The site on this BIG2 domain-containing protein, from an unclassified Caudoviricetes virus, posed a mixed chemical problem. It consisted mostly of loops, with acidic and basic side chains scattered among aromatic ones, and a run of glycines that offered little but backbone. The binder was an antibody Fv, numbered here sequentially along each chain. All structures and binding outcomes came from computation, and none was measured.

Target sequence: MRVATNPEPRLLTSFRVDNTDISGNVGGNATVKASYFTPADAADKSLTATVDDNTVATVTDNKDNTYTVNFLKAGTTKVHWVANDGGGAKVDANVTVTAAQ

Starting design: VH: DVQLQESGPSLVKPSQTLSLTCSVTGDSISTQLWSWIRKFPGNRLEYMGYVSTTGRTYYNPSLKSRISITRDTSKNQYYLDLNSVTTEDTATYYCANSNFDYWGQGTLVTVSA VL: DIVLTQSPATLSVTPGNSVSLSCRASQSIEVHLHWYQQKSHESPRLLIKFAEFLESGIPSRFSGSGSGTDFTLSINSVETEDFGMYFCQQAYYSPYTFGGGTKLEIK

Predicted starting complex, target first:
Amino acid sequence: MRVATNPEPRLLTSFRVDNTDISGNVGGNATVKASYFTPADAADKSLTATVDDNTVATVTDNKDNTYTVNFLKAGTTKVHWVANDGGGAKVDANVTVTAAQ
Amino acid sequence: DVQLQESGPSLVKPSQTLSLTCSVTGDSISTQLWSWIRKFPGNRLEYMGYVSTTGRTYYNPSLKSRISITRDTSKNQYYLDLNSVTTEDTATYYCANSNFDYWGQGTLVTVSA
Amino acid sequence: DIVLTQSPATLSVTPGNSVSLSCRASQSIEVHLHWYQQKSHESPRLLIKFAEFLESGIPSRFSGSGSGTDFTLSINSVETEDFGMYFCQQAYYSPYTFGGGTKLEIK
């Protein structure tokens, strides 16, 4: 058995987003920030954000650890953030979009 | 709801390999990092390492080349192997997820002749 | 490795009184400090992440504060179910490390 004797990249083990229960009206948006990347010496803290139902909402990566969720149609869906380093750290959020008045 | 359960021998002789299994239910082990932690007599906790969703590992340097963490995604299990044990490896061994919000019940392993 | 020093080692308290438990890091860990409770024959239970964020299902009598090197876990009006061991843990640098623990016991 060969144990790692060379430095290996530290994987991201967790992070948080500042809103996991995102809501708003059709035509609006919300900004969500990712933070608390753990450990601080993780080699790659980049994330990919996706939405389950892109007819209800979309997500835009602003490239500054913030994400804009755009509300397109009344309904519910989820946003998923996943670490790009292959370690599997992830966060999910619920999205509720309400018809405009 | 995620549940973790450790299993393996409770007694290991010095110089042998300590081998433990963590069985995971309620989530696929392919979806996050899974860790091993141990608690020595006297309440000292030590983080041992993790295995990632792609099988990459991190090991505490204190364990040097003695530790191996592996997984079997078809059984939804991950494993600890600790080589060349001494009585100083006597501890309660825990498996846990990457956020440390789910822990197994722990299994006491005694290293004794 | 980052050393976490917890004090006191043992804290005796009458139920209904409030207590504070200390955790000091050997170098700055910013806010990457978590608190756990462990009762006899149980696994650790996560109470607080990132110095101050109370985990779901944990009673509001628990709170945390601090940043850098000095951290405090506070329990307002201790209940009989709160007796046991309390550990702090840093998640700032690998390897993660734990404090030596504080035993909270009935006076």

Initially, the heavy chain lay against the target's Leu11, Thr13 and Gly86 to Gly88, while the light chain covered Arg16 and Tyr36 to Asp41 and reached Arg10 and Thr13. Each step mutated the parent, meaning the best design up to that point, and was judged against it.

The first step, light-chain F50W in CDR-L2, tightened the predicted grip. Phenylalanine had packed against the target's Arg16 and Tyr36. Tryptophan kept both, reached Phe15 and hydrogen-bonded to Thr38. Its larger ring and NH donor probably suited this partly aromatic, partly polar patch, and the variant became the parent.

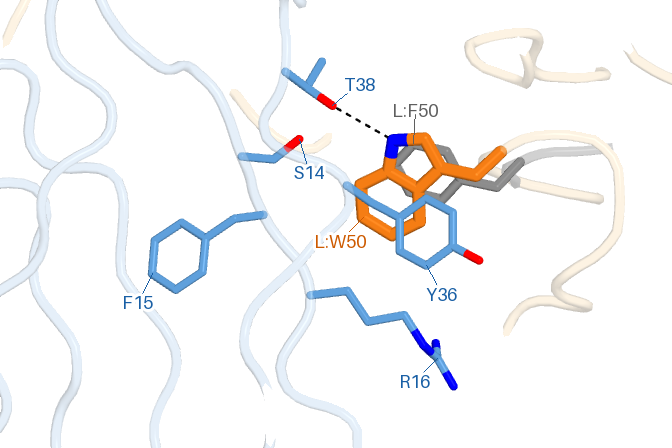
Light-chain F50W beside target Phe15, Arg16, Tyr36 and Thr38, with the old side chain gray, the new one orange and target residues blue. The close-ups each come from a single predicted structure, whose polar contacts are dashed; the text goes by what most predictions agree on, which may be fewer bonds.

Predicted affinity after heavy-chain Y50I/light-chain F53W turned out lower. In CDR-H2, isoleucine touched the target's Thr13 but gave up tyrosine's packing and backbone hydrogen bond with Leu11. The new tryptophan in CDR-L2 met the same target residues as phenylalanine, Arg16 and Tyr36, while light-chain Trp50 lost its newly won contacts. Either mutation could have been responsible, and neither was kept.

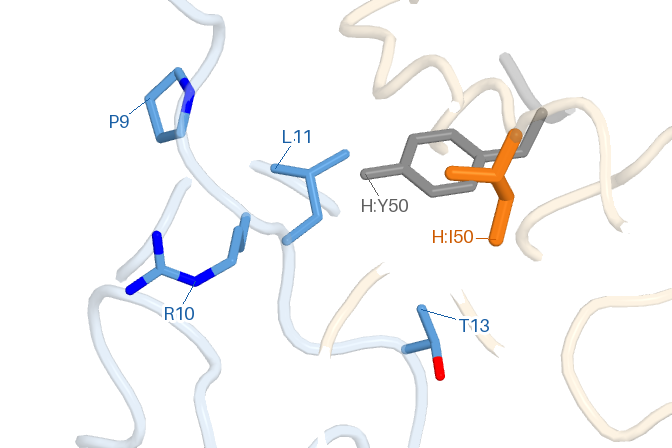
Heavy-chain Y50I with target Arg10, Leu11 and Thr13.

Light-chain H32F, in CDR-L1, was predicted to enhance affinity. Histidine had only grazed the target in the parent, whereas phenylalanine packed against Tyr36, Thr38 and Ala40. A more hydrophobic ring apparently fitted this surface better, and it was carried forward.

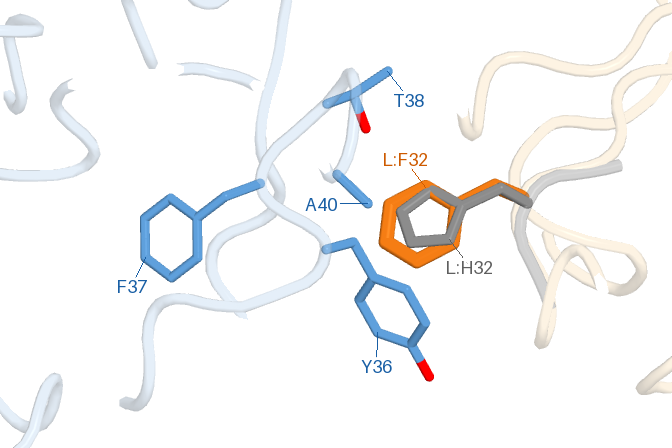
Light-chain H32F with target Tyr36, Phe37, Thr38 and Ala40.

With light-chain F53Q, modelled binding appeared diminished. Glutamine gained a hydrogen bond to the target's Arg16 but lost phenylalanine's packing on Tyr36. The aromatic contact seemed the more valuable, so phenylalanine stayed.

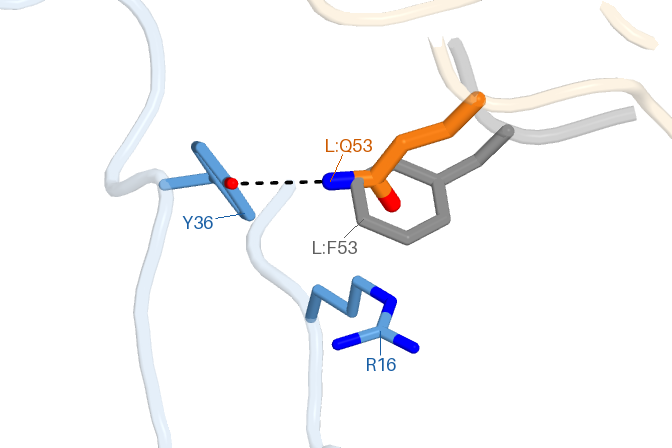
Light-chain F53Q with target Arg16 and Tyr36.

The predicted grip of the light-chain F32Y variant neither tightened nor loosened. Tyrosine preserved the ring's packing and added a hydrogen bond to the backbone of target Phe37, while heavy-chain Ser98 lost its packing on target Thr13. The hydroxyl brought no evident net benefit and was not adopted.

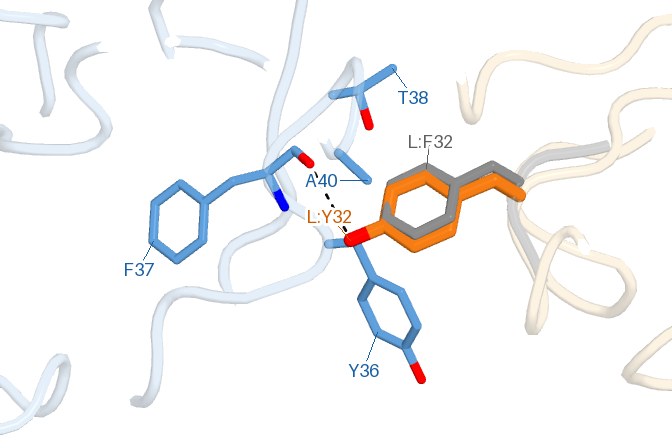
Light-chain F32Y with target Tyr36, Phe37, Thr38 and Ala40.

Computed affinity fell after light-chain F32H/Y93D. Histidine hydrogen-bonded to the target's Thr38 but no longer packed on Tyr36 or Ala40, undoing a mutation that had helped. In CDR-L3, aspartate put a negative charge beside the target's Asp41, where tyrosine had rested. Repulsion may have added to the loss, and the pair was dropped.

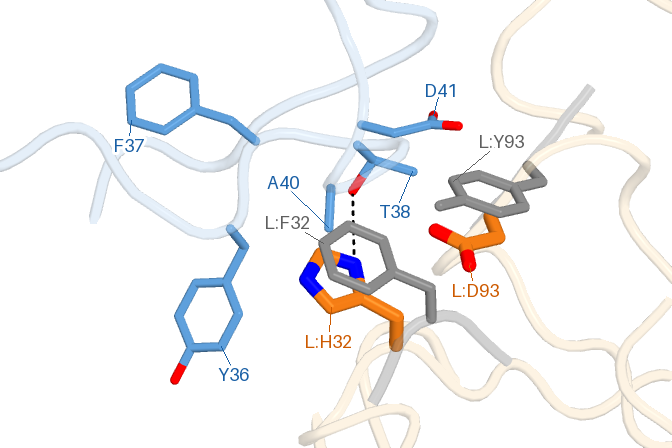
Light-chain F32H/Y93D with target Tyr36, Thr38, Ala40 and Asp41.

Light-chain F53E/Y92E was predicted to reduce affinity sharply and was discarded. Glu53 formed a salt bridge with the target's Arg16 but, like glutamine, abandoned Tyr36. Glu92, in CDR-L3, retained tyrosine's packing and backbone hydrogen bond with target Ala40. Two heavy-chain packing contacts also disappeared. An acid so near the target's Asp41 may have been costly, though the contacts did not fully explain the size of the fall.

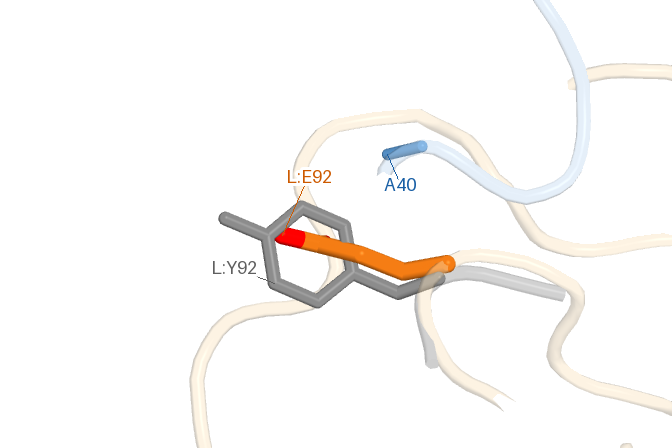
Light-chain Y92E with target Ala40.

In the presence of heavy-chain T53D/light-chain F32Y, predicted binding appeared unaffected. In CDR-H2, threonine had hydrogen-bonded to the backbone of target Gly86 and packed on Gly87, whereas aspartate merely brushed Gly86. Tyrosine again bonded to the target's Phe37 backbone. Since F32Y alone had been neutral, the threonine contacts seemed dispensable. The parent remained in place.

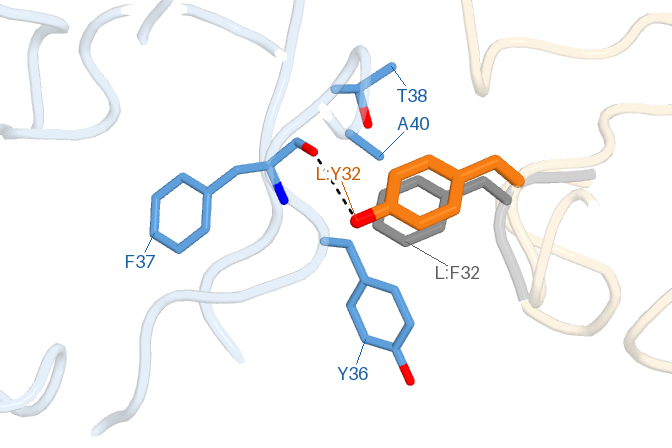
Light-chain F32Y with target Tyr36, Phe37, Thr38 and Ala40.

Heavy-chain Y50D/light-chain V31E tightened the modelled grip. Aspartate exchanged tyrosine's contacts with the target's Leu11 for a salt bridge with Arg10. In CDR-L1, glutamate packed on target Tyr36 as valine had. Heavy-chain Leu33 and Thr53 gained contacts along the target's Gly87 to Ala89, although a few were lost elsewhere. The salt bridge, which isoleucine could not have offered, was a plausible cause, but neither mutation was tested alone. Both entered the parent.

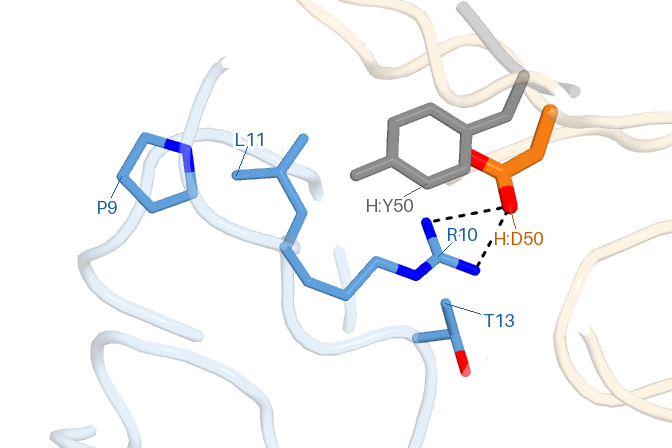
Heavy-chain Y50D with target Arg10, Leu11 and Thr13.

Expected affinity following light-chain F53E/Y93K was lower, and both were set aside. Glutamate again traded ring packing for a salt bridge with the target's Arg16. Lysine might have complemented the target's Asp41, but it scarcely reached the residue against which tyrosine had packed. Light-chain Trp50 also lost its bond to target Thr38. The charged pair apparently failed to make up for the missing rings.

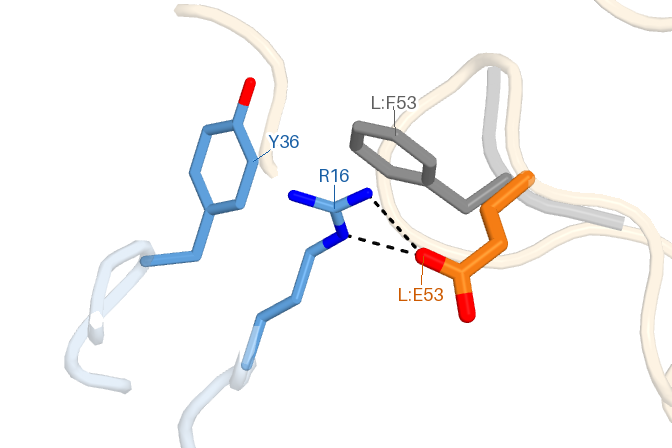
Light-chain F53E with target Arg16 and Tyr36.

Heavy-chain N99D, in CDR-H3, was affinity-neutral in the prediction and was not retained. Both side chains only skimmed the target's Thr13, Ser14 and Lys90, and the acid formed no salt bridge with that lysine.

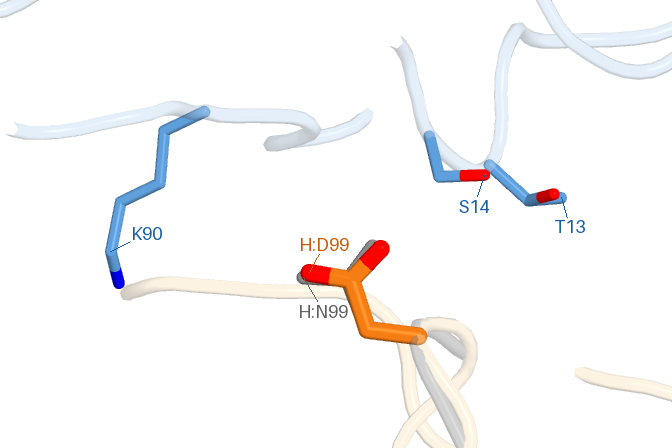
Heavy-chain N99D with target Thr13, Ser14 and Lys90.

With heavy-chain T53N/N99A, computed binding appeared unaffected, leaving the parent unchanged. Asn53 kept the backbone-to-backbone hydrogen bond with target Gly87 but lost threonine's packing and its bond to Gly86. Ala99 hardly met the target. Neither position seemed to depend much on its side chain.

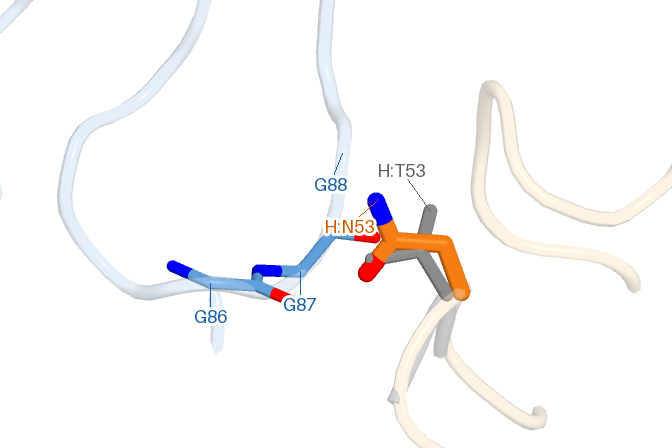
Heavy-chain T53N with target Gly86, Gly87 and Gly88.

The predicted grip loosened with heavy-chain R56H/Y58R, both in CDR-H2. Arg56 had formed a salt bridge with the target's Glu8, bonded to the Pro9 backbone and packed on Leu11; histidine only packed on Pro9. Arg58 replaced tyrosine's packing on target Arg10 with a bond to the Leu11 backbone, and heavy-chain Asp50 lost its salt bridge. Disruption of this charged network probably contributed, and the pair was rejected.

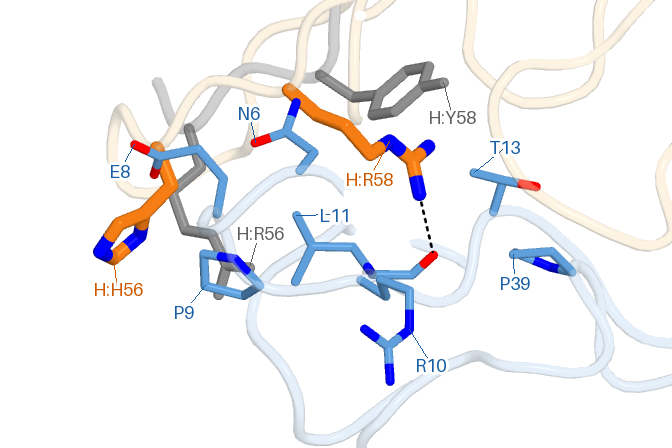
Heavy-chain R56H/Y58R with target Glu8, Pro9, Arg10 and Leu11.

Predicted affinity after light-chain Y93F was about the same, so tyrosine stayed. Phenylalanine packed equally on the target's Asp41, suggesting that the hydroxyl was unnecessary. Heavy-chain Arg56 lost its salt bridge to target Glu8 without evident penalty, a caution against overvaluing that bridge.

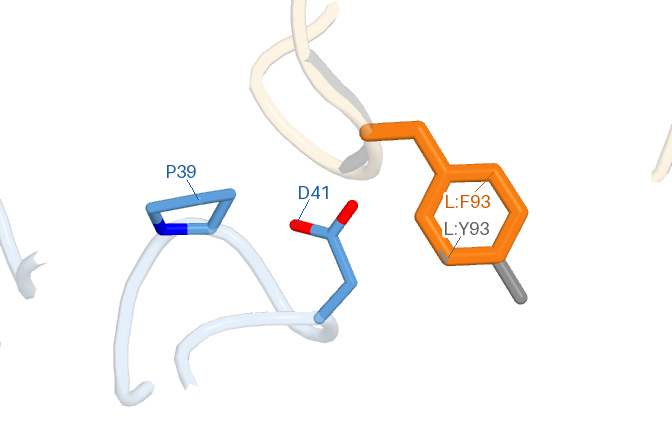
Light-chain Y93F with target Pro39 and Asp41.

Heavy-chain R56E/light-chain Y92E was predicted to be strongly affinity-reducing and went no further. Glu56 surrendered arginine's contacts, barely reaching the target's Leu11, and reversed the charge near Glu8. Glu92 again held on to target Ala40, but neighbouring light-chain Tyr93 lost its packing on Asp41. Both variants containing Y92E thus fared very poorly, although it was never isolated.

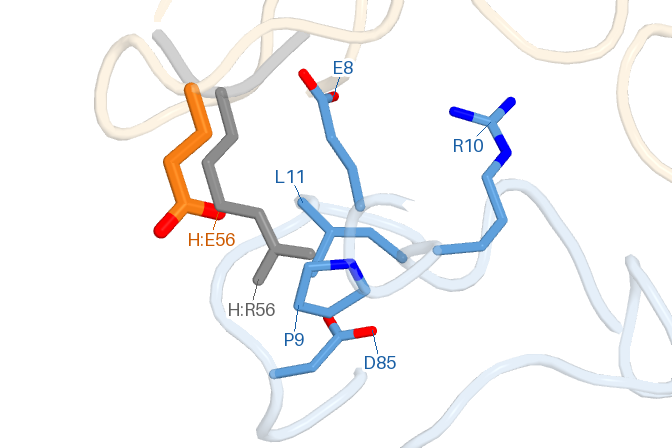
Heavy-chain R56E with target Glu8, Pro9, Leu11 and Asp85.

With light-chain Y93W, modelled binding appeared unaffected. Tryptophan extended the packing from the target's Asp41 to Ala40, and light-chain Ser94 gained hydrogen bonds to Asp41. These additions did not translate into a gain, and tyrosine was kept.

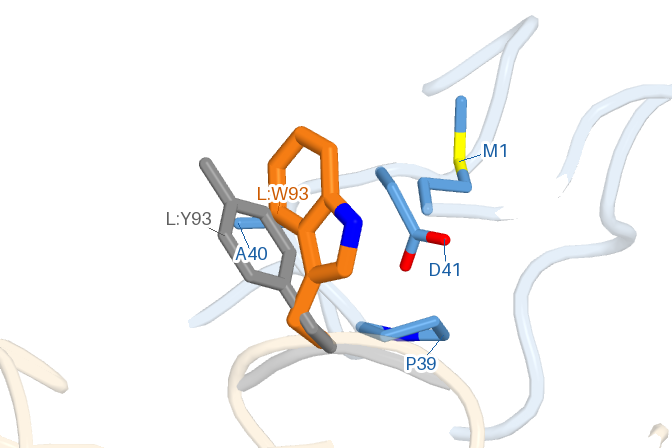
Light-chain Y93W with target Pro39, Ala40 and Asp41.

The predicted grip of heavy-chain S98G/light-chain Y96R loosened greatly, and the pose shifted. In CDR-H3, glycine lost serine's packing on the target's Thr13. In CDR-L3, tyrosine had hydrogen-bonded to that same Thr13 and packed on Pro39, whereas arginine lay against Leu11 and Gly87 and bonded to the Gly86 backbone. Removing both contacts with Thr13 may have unseated the binder, and neither mutation was kept.

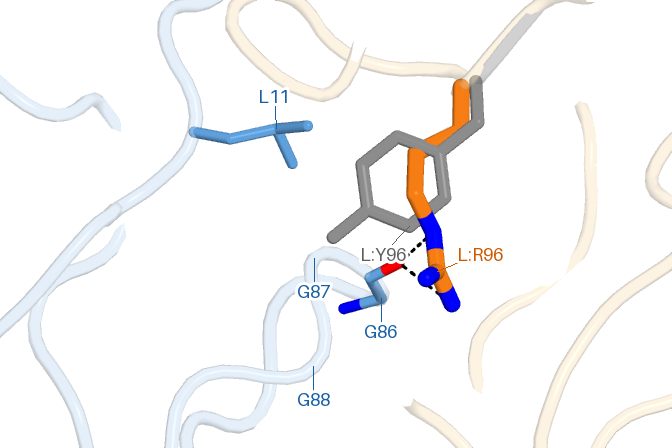
Light-chain Y96R with target Leu11, Gly86, Gly87 and Gly88, the old binder overlaid on the new pose.

The best design overall combined heavy-chain Y50D with light-chain V31E/H32F/F50W. Its interface was confidently modelled, and its predicted binding was far better than that of the starting design.

Final design: VH: DVQLQESGPSLVKPSQTLSLTCSVTGDSISTQLWSWIRKFPGNRLEYMGDVSTTGRTYYNPSLKSRISITRDTSKNQYYLDLNSVTTEDTATYYCANSNFDYWGQGTLVTVSA VL: DIVLTQSPATLSVTPGNSVSLSCRASQSIEEFLHWYQQKSHESPRLLIKWAEFLESGIPSRFSGSGSGTDFTLSINSVETEDFGMYFCQQAYYSPYTFGGGTKLEIK

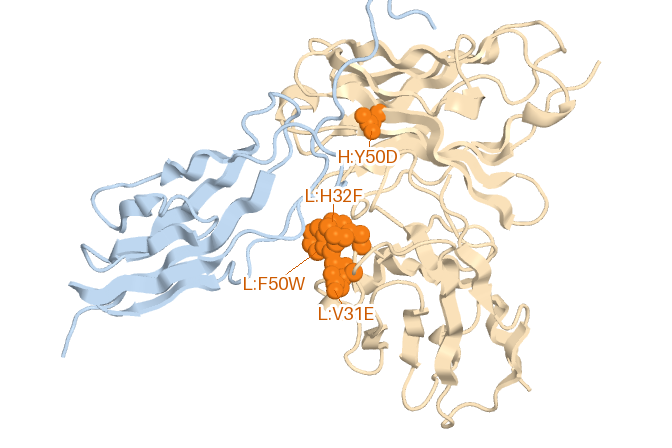
The final complex, with the target pale blue, the binder pale orange and side chains that differ from the start as orange spheres.

The predictions most clearly favored aromatic packing around the target's Arg16, Tyr36 and Thr38: tryptophan at light-chain 50, phenylalanine or tyrosine at 32, and phenylalanine at 53. Exchanging the latter two rings for more polar side chains fared poorly, even when a hydrogen bond or salt bridge formed. Light-chain 93 accepted phenylalanine, tyrosine or tryptophan, while heavy-chain 53 and 99 tolerated the substitutions tried.

On the less certain evidence of paired mutations, the predictions favored heavy-chain Asp50 facing the target's Arg10, together with light-chain Glu31. They also supported keeping heavy-chain Arg56 and Tyr58 along the target's Glu8 to Leu11, and heavy-chain Ser98 and light-chain Tyr96 at its Thr13. The changes to avoid were charges at light-chain 92 or 93 near the target's Asp41, an acid at heavy-chain 56, and giving up both contacts with Thr13.